# Changing an antibody Fv against a Desulfovibrionaceae phosphotransferase

Target phosphotransferase, possibly a single domain: MNELEKKLAELNKRYAADLGGRVGSLEEFLAAYASKGCEDSLEKLYKGAHALAGSARTFGLPDVSVVAKELELAARDKKDAKYLYEKLMLLKNLITS

Starting Fv, numbered sequentially along each chain: VH: QVQLQQPGTDLVKPGASVKLSCKASGYTITKYAMHWVKQRPGQGLEWIGNIYAKYDSINQNEKFKNKATLTVDKSSSTAYMHLSSLTSEDSAVYYCAITTESLDYWGQGTTLTVSS VL: DIVMTQSQKFMSTSVGDRVSVTCKASQNIRSNVAWYQQKPGQSPKALIYSASTRHSGVPDRFTGSGSGTDFTLTISDVQSEDLTEYFCEQYYSLPLTFGGGTKLEIK

Here is the predicted structure of the unmutated complex.
């Protein structure tokens, strides 16, 4: 195994370990929006899902990237909280190993 | 400057109804959800519910579903909470409050006294 | 409903001290906790949200910490105006619920 392959494998491992925290932050933002009606939290949900969609494709997790993109678009389009939670739950299920 | 103005006191008889007001200024009342909170002397804070007029959305604590009705009059920038079938247990301070993008704002509260 | 428990109703402290107010949630609520200060005869004032983020204009001596079920509001260098009541609140799920309050008193 060459040095580049070892480095890429280590980066992918760190990214995967970080996914739980990233999705957890999205859940916090969604819960704040759904409970208090805080528009700032909806904006953070949108931006966080956008970032996750991009990075997940880069790190070889296209199923995560697709669902994160769906959540991003749902947040941008201000879908109701129930619909947003359905997308978040799909995302949580995908990252459970 | 965001302000929520509430009458200071209201005195009512048992069995009556009352409509508590919260006049918003310094922002458009439909922009943020309006929350109502009850505080009895020597007790904690109780969330009654909210109304998010932008989405015509009301969420209400089940404990208050037969007690409180929340409305907003957009033309007067005033939120209302109607309390029915009043008893001494309804004697409390009632706050309106909003959560903005960075700051929470609270009214000064209305002290409701239900005379026995 | 999620129960927020502030186990100490009263705490004695002195100006200049460091004091910690605790709050325990009946289930995991992640970091969806806010802290409020309430002076006698006044409405609550927001101090902390997201467990550890200060609201604008709140002095640096107020810090929040914790996640999951155990949360702490720490006041360093206590000032005389800080000797009042503090409430935690969860906003993870409806209904919103508050702790019973902790009153800081002069020692």
């Amino acid at each position: 195994m060459n040095e580049l392959e070892k480095k890429l494998a280590e980066l992918n491992k760190r990214y995967a370990a970080d996914l739980g925290g990233r999705v957890g932050s999205l859940e916090e933002f969604l819960a704040a929006y759904a409970s208090k009606g805080c528009e700032d939290s909806l904006e953070k949900l949108y931006k966080g899902a956008h970032a996750l969609a991009g990075s997940a494709r880069t790190f070889g997790l296209p199923d995560v990237s697709v669902v994160a993109k769906e959540l991003e678009l749902a947040a941008r389009d201000k879908k109701d909280a129930k619909y947003l939670y359905e997308k978040l739950m799909l995302l949580k299920n995908l990252i459970t190993s | 400057q965001v302000q929520l103005q509430q009458p200071g006191t209201d005195l009512v008889k048992p069995g009556a109804s009352v409509k508590l007001s919260c006049k918003a200024s310094g922002y458009t009342i439909t922009k943020y959800a309006m929350h109502w909170v009850k505080q009895r002397p020597g007790q904690g804070l109780e969330w009654i519910g909210n109304i998010y007029a932008k989405y015509d959305s009301i969420n209400q604590n089940e404990k208050f579903k037969n007690k409180a009705t929340l409305t907003v009059d957009k033309s007067s920038s005033t939120a209302y909470m109607h309390l029915s079938s009043l008893t001494s247990e309804d004697s409390a301070v009632y706050y309106c409050a909003i959560t903005t993008e960075s700051l929470d704002y609270w009214g000064q509260g209305t002290t409701l006294t239900v005379s026995s | 409903d999620i129960v927020m428990t502030q186990s100490q109703k009263f705490m004695s402290t002195s100006v200049g001290d460091r004091v910690s107010v605790t709050c325990k949630a009946s289930q995991n609520i992640r970091s969806n906790v806010a802290w409020y200060q309430q002076k006698p005869g006044q409405s609550p004032k927001a101090l902390i949200y997201s467990a550890s983020t200060r609201h604008s204009g709140v002095p640096d001596r107020f810090t929040g910490s914790g996640s999951g079920t155990d949360f702490t509001l720490t006041i360093s260098d206590v000032q005389s105006e800080d000797l009042t009541e503090y409430f935690c609140e969860q906003y993870y799920s409806l209904p919103l619920t508050f702790g019973g309050g902790t009153k800081l008193e002069i020692k």

The structures and binding effects described here may be plausible, but all are computed and none measured.

## Step 1: VH Y52->I

VH Y52, in CDR-H2, rests against target G37 and E39 and hydrogen-bonds to E39. Can isoleucine stand in for it?

The change is predicted to be severely damaging, so the starting design remains the incumbent, the best so far. I52 touches target A34 and G37, and the Fv shifts. Isoleucine probably lacks the reach and polar tip to engage E39.

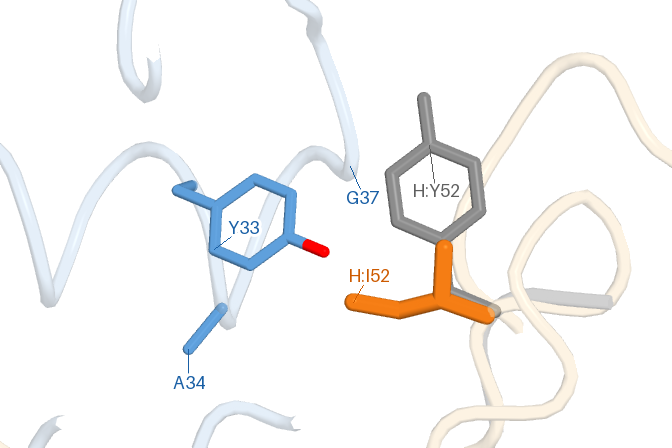
VH Y52->I near target Y33, A34 and G37, with the old binder overlaid on the new pose (old side chain gray, new orange, target blue). Throughout, dashed lines are the polar contacts of just the one model drawn; the description keeps to bonds found in a majority of the models.

## Step 2: VH K54->F

VH K54, in CDR-H2, forms a salt bridge with target E39 but lies near the like-charged target K78. What if it becomes phenylalanine?

The predicted effect is strongly negative, and no reliable binding arrangement emerges. A bulky, uncharged ring may suit these charged surroundings poorly.

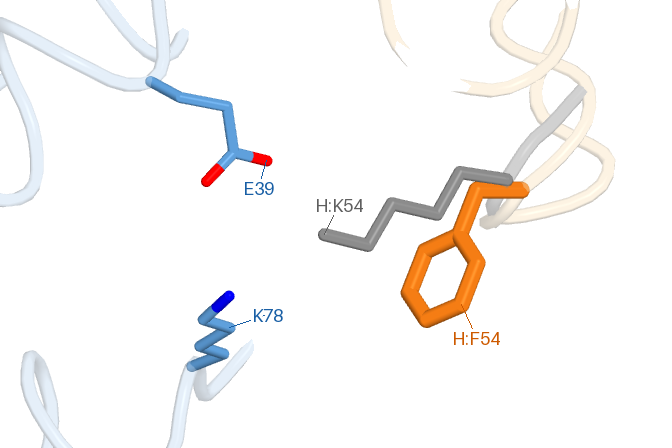
VH K54->F, overlaid on the incumbent's pose, with target E39 and K78.

## Step 3: VL L96->D

VL L96, in CDR-L3, lies against target K36. How does an acid fare beside that lysine?

Aspartate is predicted to be highly damaging. D96 hydrogen-bonds to target S35 instead of pairing with K36, and VH H35 loses its hold on K36. The lysine's hydrocarbon stem likely needs a nonpolar neighbor.

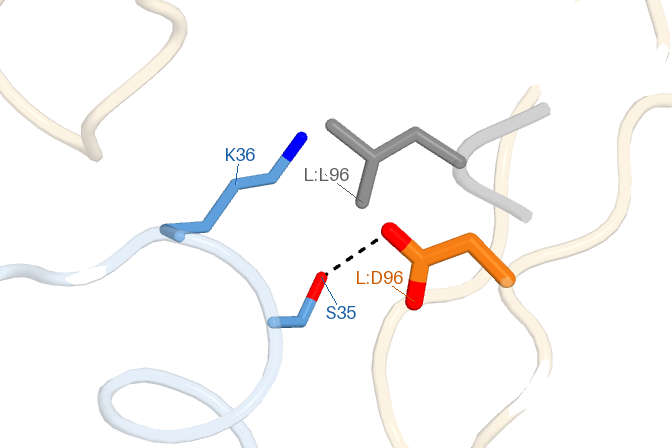
VL L96->D beside target S35 and K36.

## Step 4: VL R30->S

VL R30, in CDR-L1, lies along target G24, E27 and E28, bonding to the G24 backbone and forming a salt bridge with E28. Is serine enough here?

The predicted effect is sharply negative, with no dependable placement of the Fv. Serine presumably offers too little length and no charge for this acidic patch.

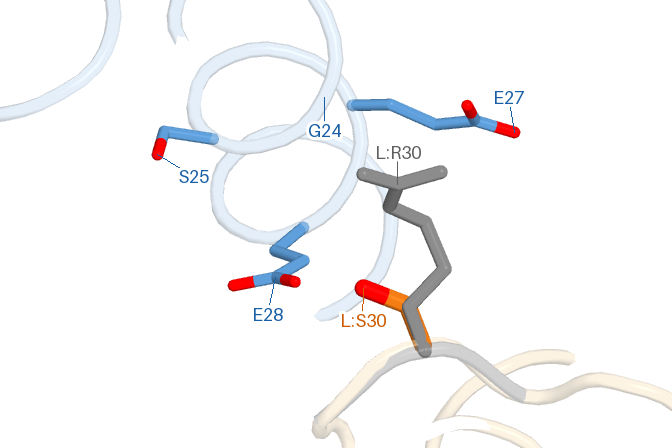
VL R30->S, overlaid on the incumbent's pose, with target G24, S25, E27 and E28.

## Step 5: VH Y55->F

VH Y55, in CDR-H2, hydrogen-bonds to target E39. What does removing its hydroxyl do?

This is predicted to be very damaging. F55 contacts target Y85 instead, and VL R30 loses part of its grip. The position seems to need a side chain that can hydrogen-bond.

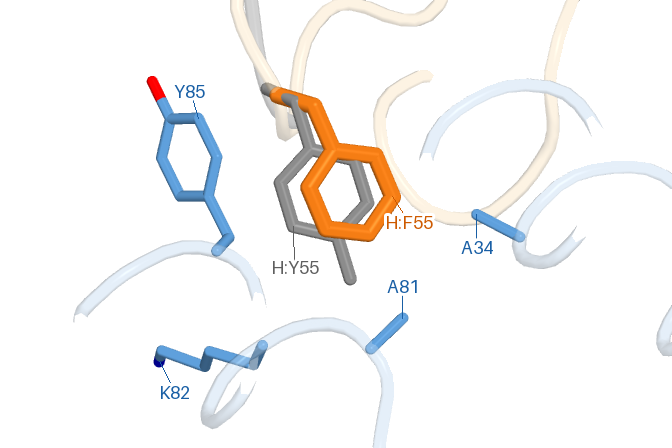
VH Y55->F near target A34, A81, K82 and Y85, with the old binder overlaid on the new pose.

## Step 6: VL E89->Y

VL E89, in CDR-L3, makes a salt bridge with target K36. Can tyrosine take its place?

The predicted effect is heavily negative, and the complex cannot be modelled with confidence. Tyrosine removes the lysine's countercharge and may also crowd it.

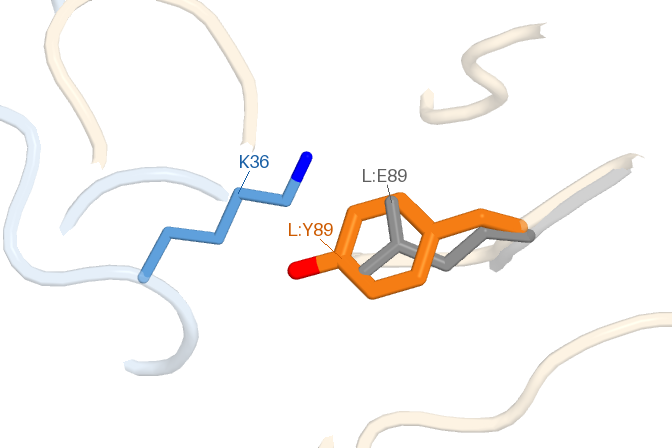
VL E89->Y, overlaid on the incumbent's pose, with target K36.

## Step 7: VH K54->L and VH T100->G

VH K54 pairs with target E39, while VH T100, in CDR-H3, only grazes target C38. What happens when both change?

Together they are predicted to be damaging. The Fv binds in a different orientation, with L54 against target Y85 and G100 brushing target K36 and G37. The lost salt bridge may be responsible, but this step cannot separate the changes.

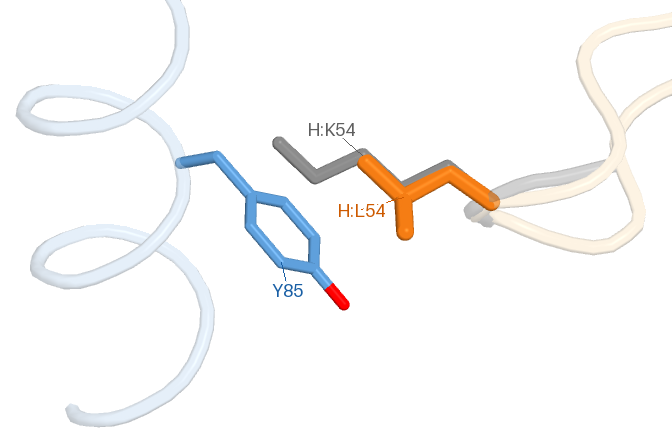
VH K54->L near target Y85, with the old binder overlaid on the new pose.

## Step 8: VH E101->D

VH E101, in CDR-H3, sits against target D40. Does a shorter acid make a difference?

The predicted effect is positive, and this design becomes the incumbent. D101 still touches D40, now with their negative charges close together, so the contacts do not explain the gain.

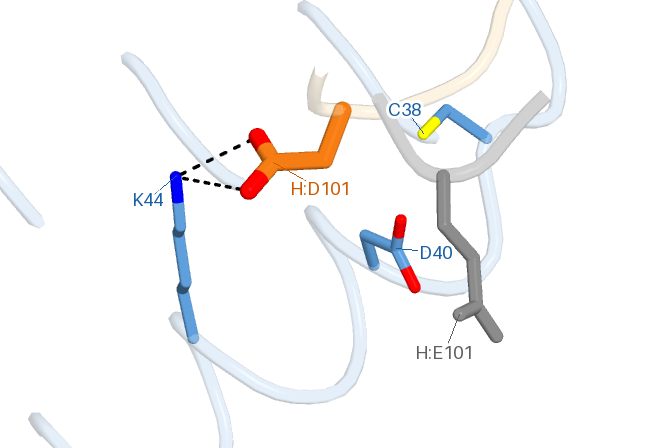
VH E101->D with target C38, D40 and K44.

## Step 9: VL N32->R

VL N32, in CDR-L1, touches target E28 and hydrogen-bonds to its backbone. How does arginine do beside this glutamate?

It is predicted to be severely damaging, leaving the binding mode uncertain. Despite its complementary charge, arginine is probably too long for a site so near the target's backbone.

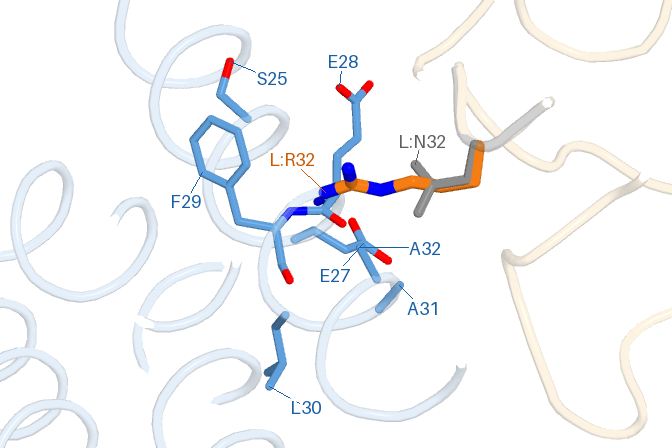
VL N32->R, overlaid on the incumbent's pose, with target S25 and E27 through A32.

## Step 10: VL R30->Q and VL Y91->M

In the incumbent, VL R30 forms salt bridges with target E27 and E28. VL Y91, in CDR-L3, leans on target A32 and K36, and its backbone bonds to target S35. Can glutamine and methionine fill these roles?

The predicted effect is strongly negative, and no convincing complex forms. Losing the arginine may suffice, as in step 4, so the part played by M91 is unknown.

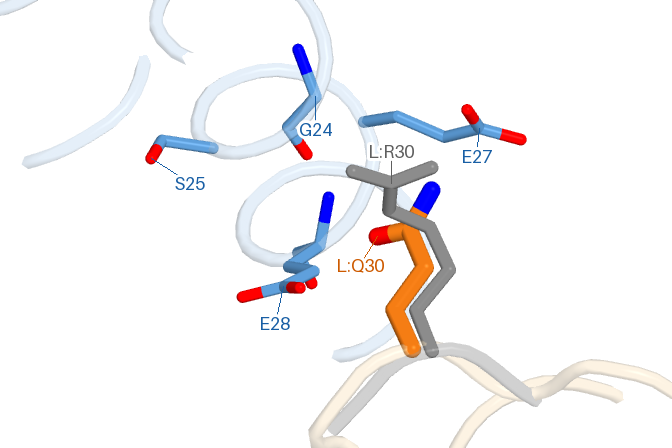
VL R30->Q, overlaid on the incumbent's pose, with target G24, S25, E27 and E28.

## Step 11: VH T100->G

VH T100 still makes only faint contact with target C38. What does glycine do here without the VH K54 change?

It is predicted to be advantageous and joins VH D101 in the incumbent. G100 itself just brushes target K36 and C38, but VH A33 now meets target G37, VH T99 hydrogen-bonds to K36, and D101 to target S41. Glycine may let the loop settle closer. This points to L54 as the likelier problem in step 7.

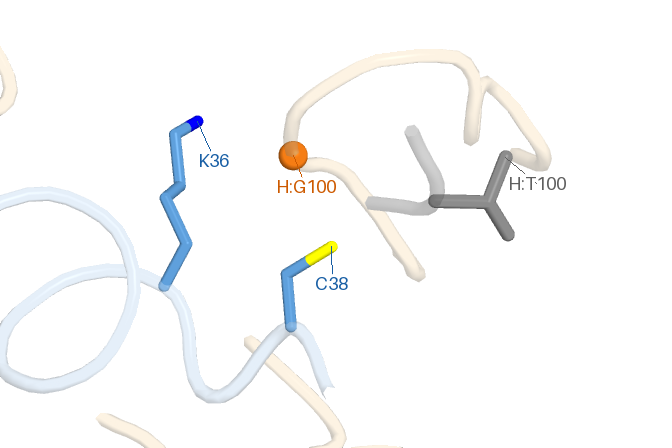
VH T100->G near target K36 and C38, with the old binder overlaid on the new pose.

## Step 12: VL R30->K and VL L96->S

VL R30 spans target G24, E27 and E28, and VL L96 rests on target S35 and K36. What follows from pairing lysine with serine?

The combination is predicted to be highly damaging. K30 merely touches E28, without the salt bridge or backbone bond, and S96 has no lasting contact. Either loss could account for the result.

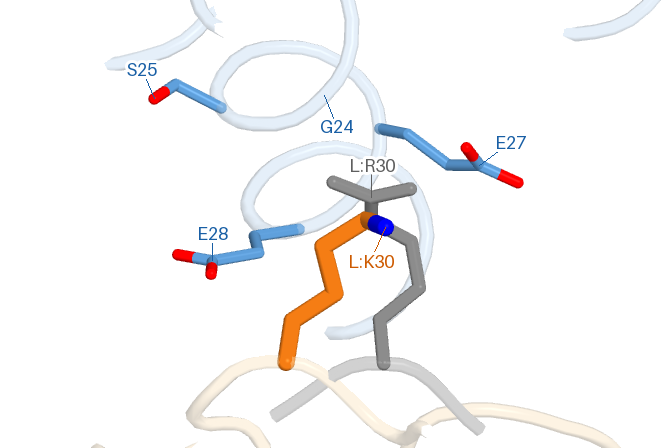
VL R30->K with target G24, S25, E27 and E28.

## Step 13: VL Y92->F and VL L96->V

VL Y92, in CDR-L3, touches and hydrogen-bonds to target E27, while VL L96 adjoins target S35 and K36. How do phenylalanine and valine compare?

They are predicted to be tolerated, with no clear gain, so neither is kept. F92 lies against target E27 and A31, and V96 skims S35 and K36. Retaining a ring at 92 and a nonpolar group at 96 appears sufficient.

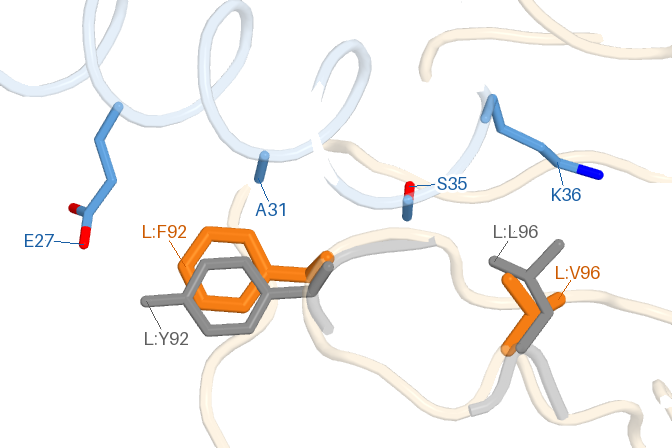
VL Y92->F and VL L96->V with target E27, A31, S35 and K36.

## Step 14: VH Y52->G and VL S31->T

VH Y52 contacts target G37 and E39, whereas VL S31, in CDR-L1, hardly reaches target E28. What comes of changing both?

The predicted effect is strongly negative. T31 hydrogen-bonds to E28, but G52 makes no stable contact. Given step 1, the missing ring is the likelier cause.

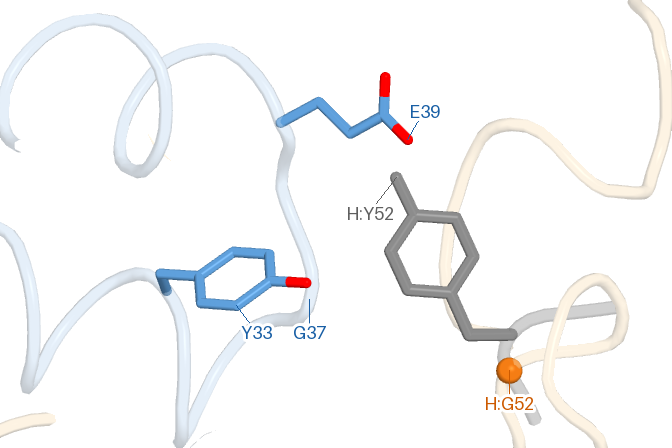
VH Y52->G with target Y33, G37 and E39.

## Step 15: VH A33->S

VH A33, in CDR-H1, sits against target G37. Does an added hydroxyl matter?

The predicted effect is neutral, and the incumbent keeps alanine. S33 also touches G37, although VH N50 loses its bond to the target S35 backbone. Either small residue seems to fit.

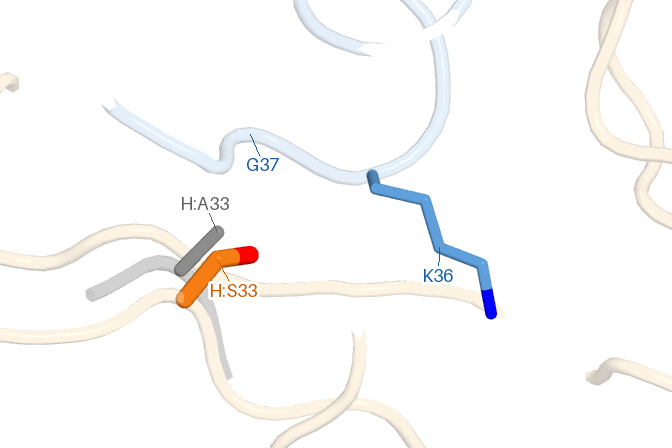
VH A33->S beside target K36 and G37.

## Step 16: VL N32->L

VL N32 bonds to the backbone of target E28. Can leucine, of similar size, replace it?

Leucine is predicted to be damaging. It still touches E28 but cannot make the hydrogen bond, and VH Y52 and Y55 lose their bonds to target E39, despite new ones forming elsewhere. With step 9, this suggests the site needs both compactness and polarity.

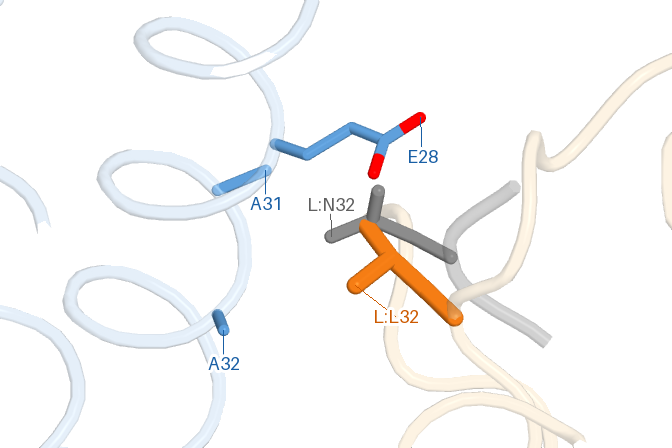
VL N32->L with target E28, A31 and A32.

## Step 17: VH Y32->H and VH Y55->R

VH Y32, in CDR-H1, grazes target G37. VH Y55 hydrogen-bonds to target E39 and touches target K78. What do histidine and arginine do in their places?

The predicted effect is positive, and both enter the incumbent. H32 lies against E39 and bonds to its backbone, while R55 hydrogen-bonds to target Y33 and the K78 backbone. Unlike phenylalanine in step 5, arginine keeps a polar tip, which may help, but neither change can be credited alone.

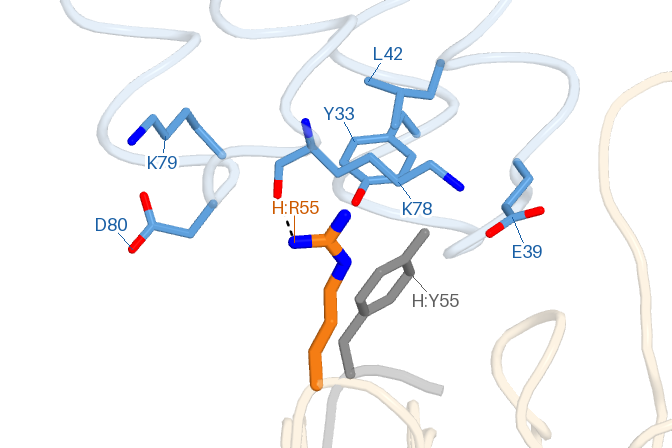
VH Y55->R with target Y33, E39, L42, K78, K79 and D80.

## The resulting design

The best design carries VH Y32->H, Y55->R, T100->G and E101->D, with VL unchanged. It has a confidently modelled interface, and its predicted binding is far better than the starting design's.

Final sequences: VH: QVQLQQPGTDLVKPGASVKLSCKASGYTITKHAMHWVKQRPGQGLEWIGNIYAKRDSINQNEKFKNKATLTVDKSSSTAYMHLSSLTSEDSAVYYCAITGDSLDYWGQGTTLTVSS VL: DIVMTQSQKFMSTSVGDRVSVTCKASQNIRSNVAWYQQKPGQSPKALIYSASTRHSGVPDRFTGSGSGTDFTLTISDVQSEDLTEYFCEQYYSLPLTFGGGTKLEIK

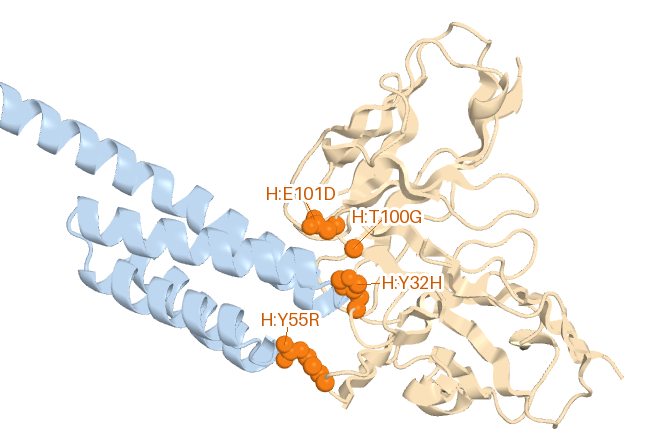
The final complex, with the target pale blue, the binder pale orange and the changed side chains as orange spheres.

## What this target wants from a binder

The predictions favor enclosing target K36, with an acid at VL 89, hydrogen bonds from VL Y36, VH H35 and VH T99, and nonpolar support from VL Y91 and VL L96. Tyrosine at VL 89 and aspartate at VL 96 are disfavored.

At target E27 and E28, they favor arginine at VL 30, a compact hydrogen-bonding residue at VL 32 and an aromatic ring at VL 92. Every design replacing VL R30 or VL N32 is predicted to bind less well.

Around target Y33, G37, E39 and K78, they favor a small residue at VH 33, tyrosine at VH 52, lysine at VH 54, and histidine at VH 32 together with arginine at VH 55. Purely nonpolar replacements at VH 52, 54 and 55 are best avoided. In CDR-H3, the preference is for glycine at VH 100 and aspartate at VH 101, which forms a salt bridge with target K44 in the final model.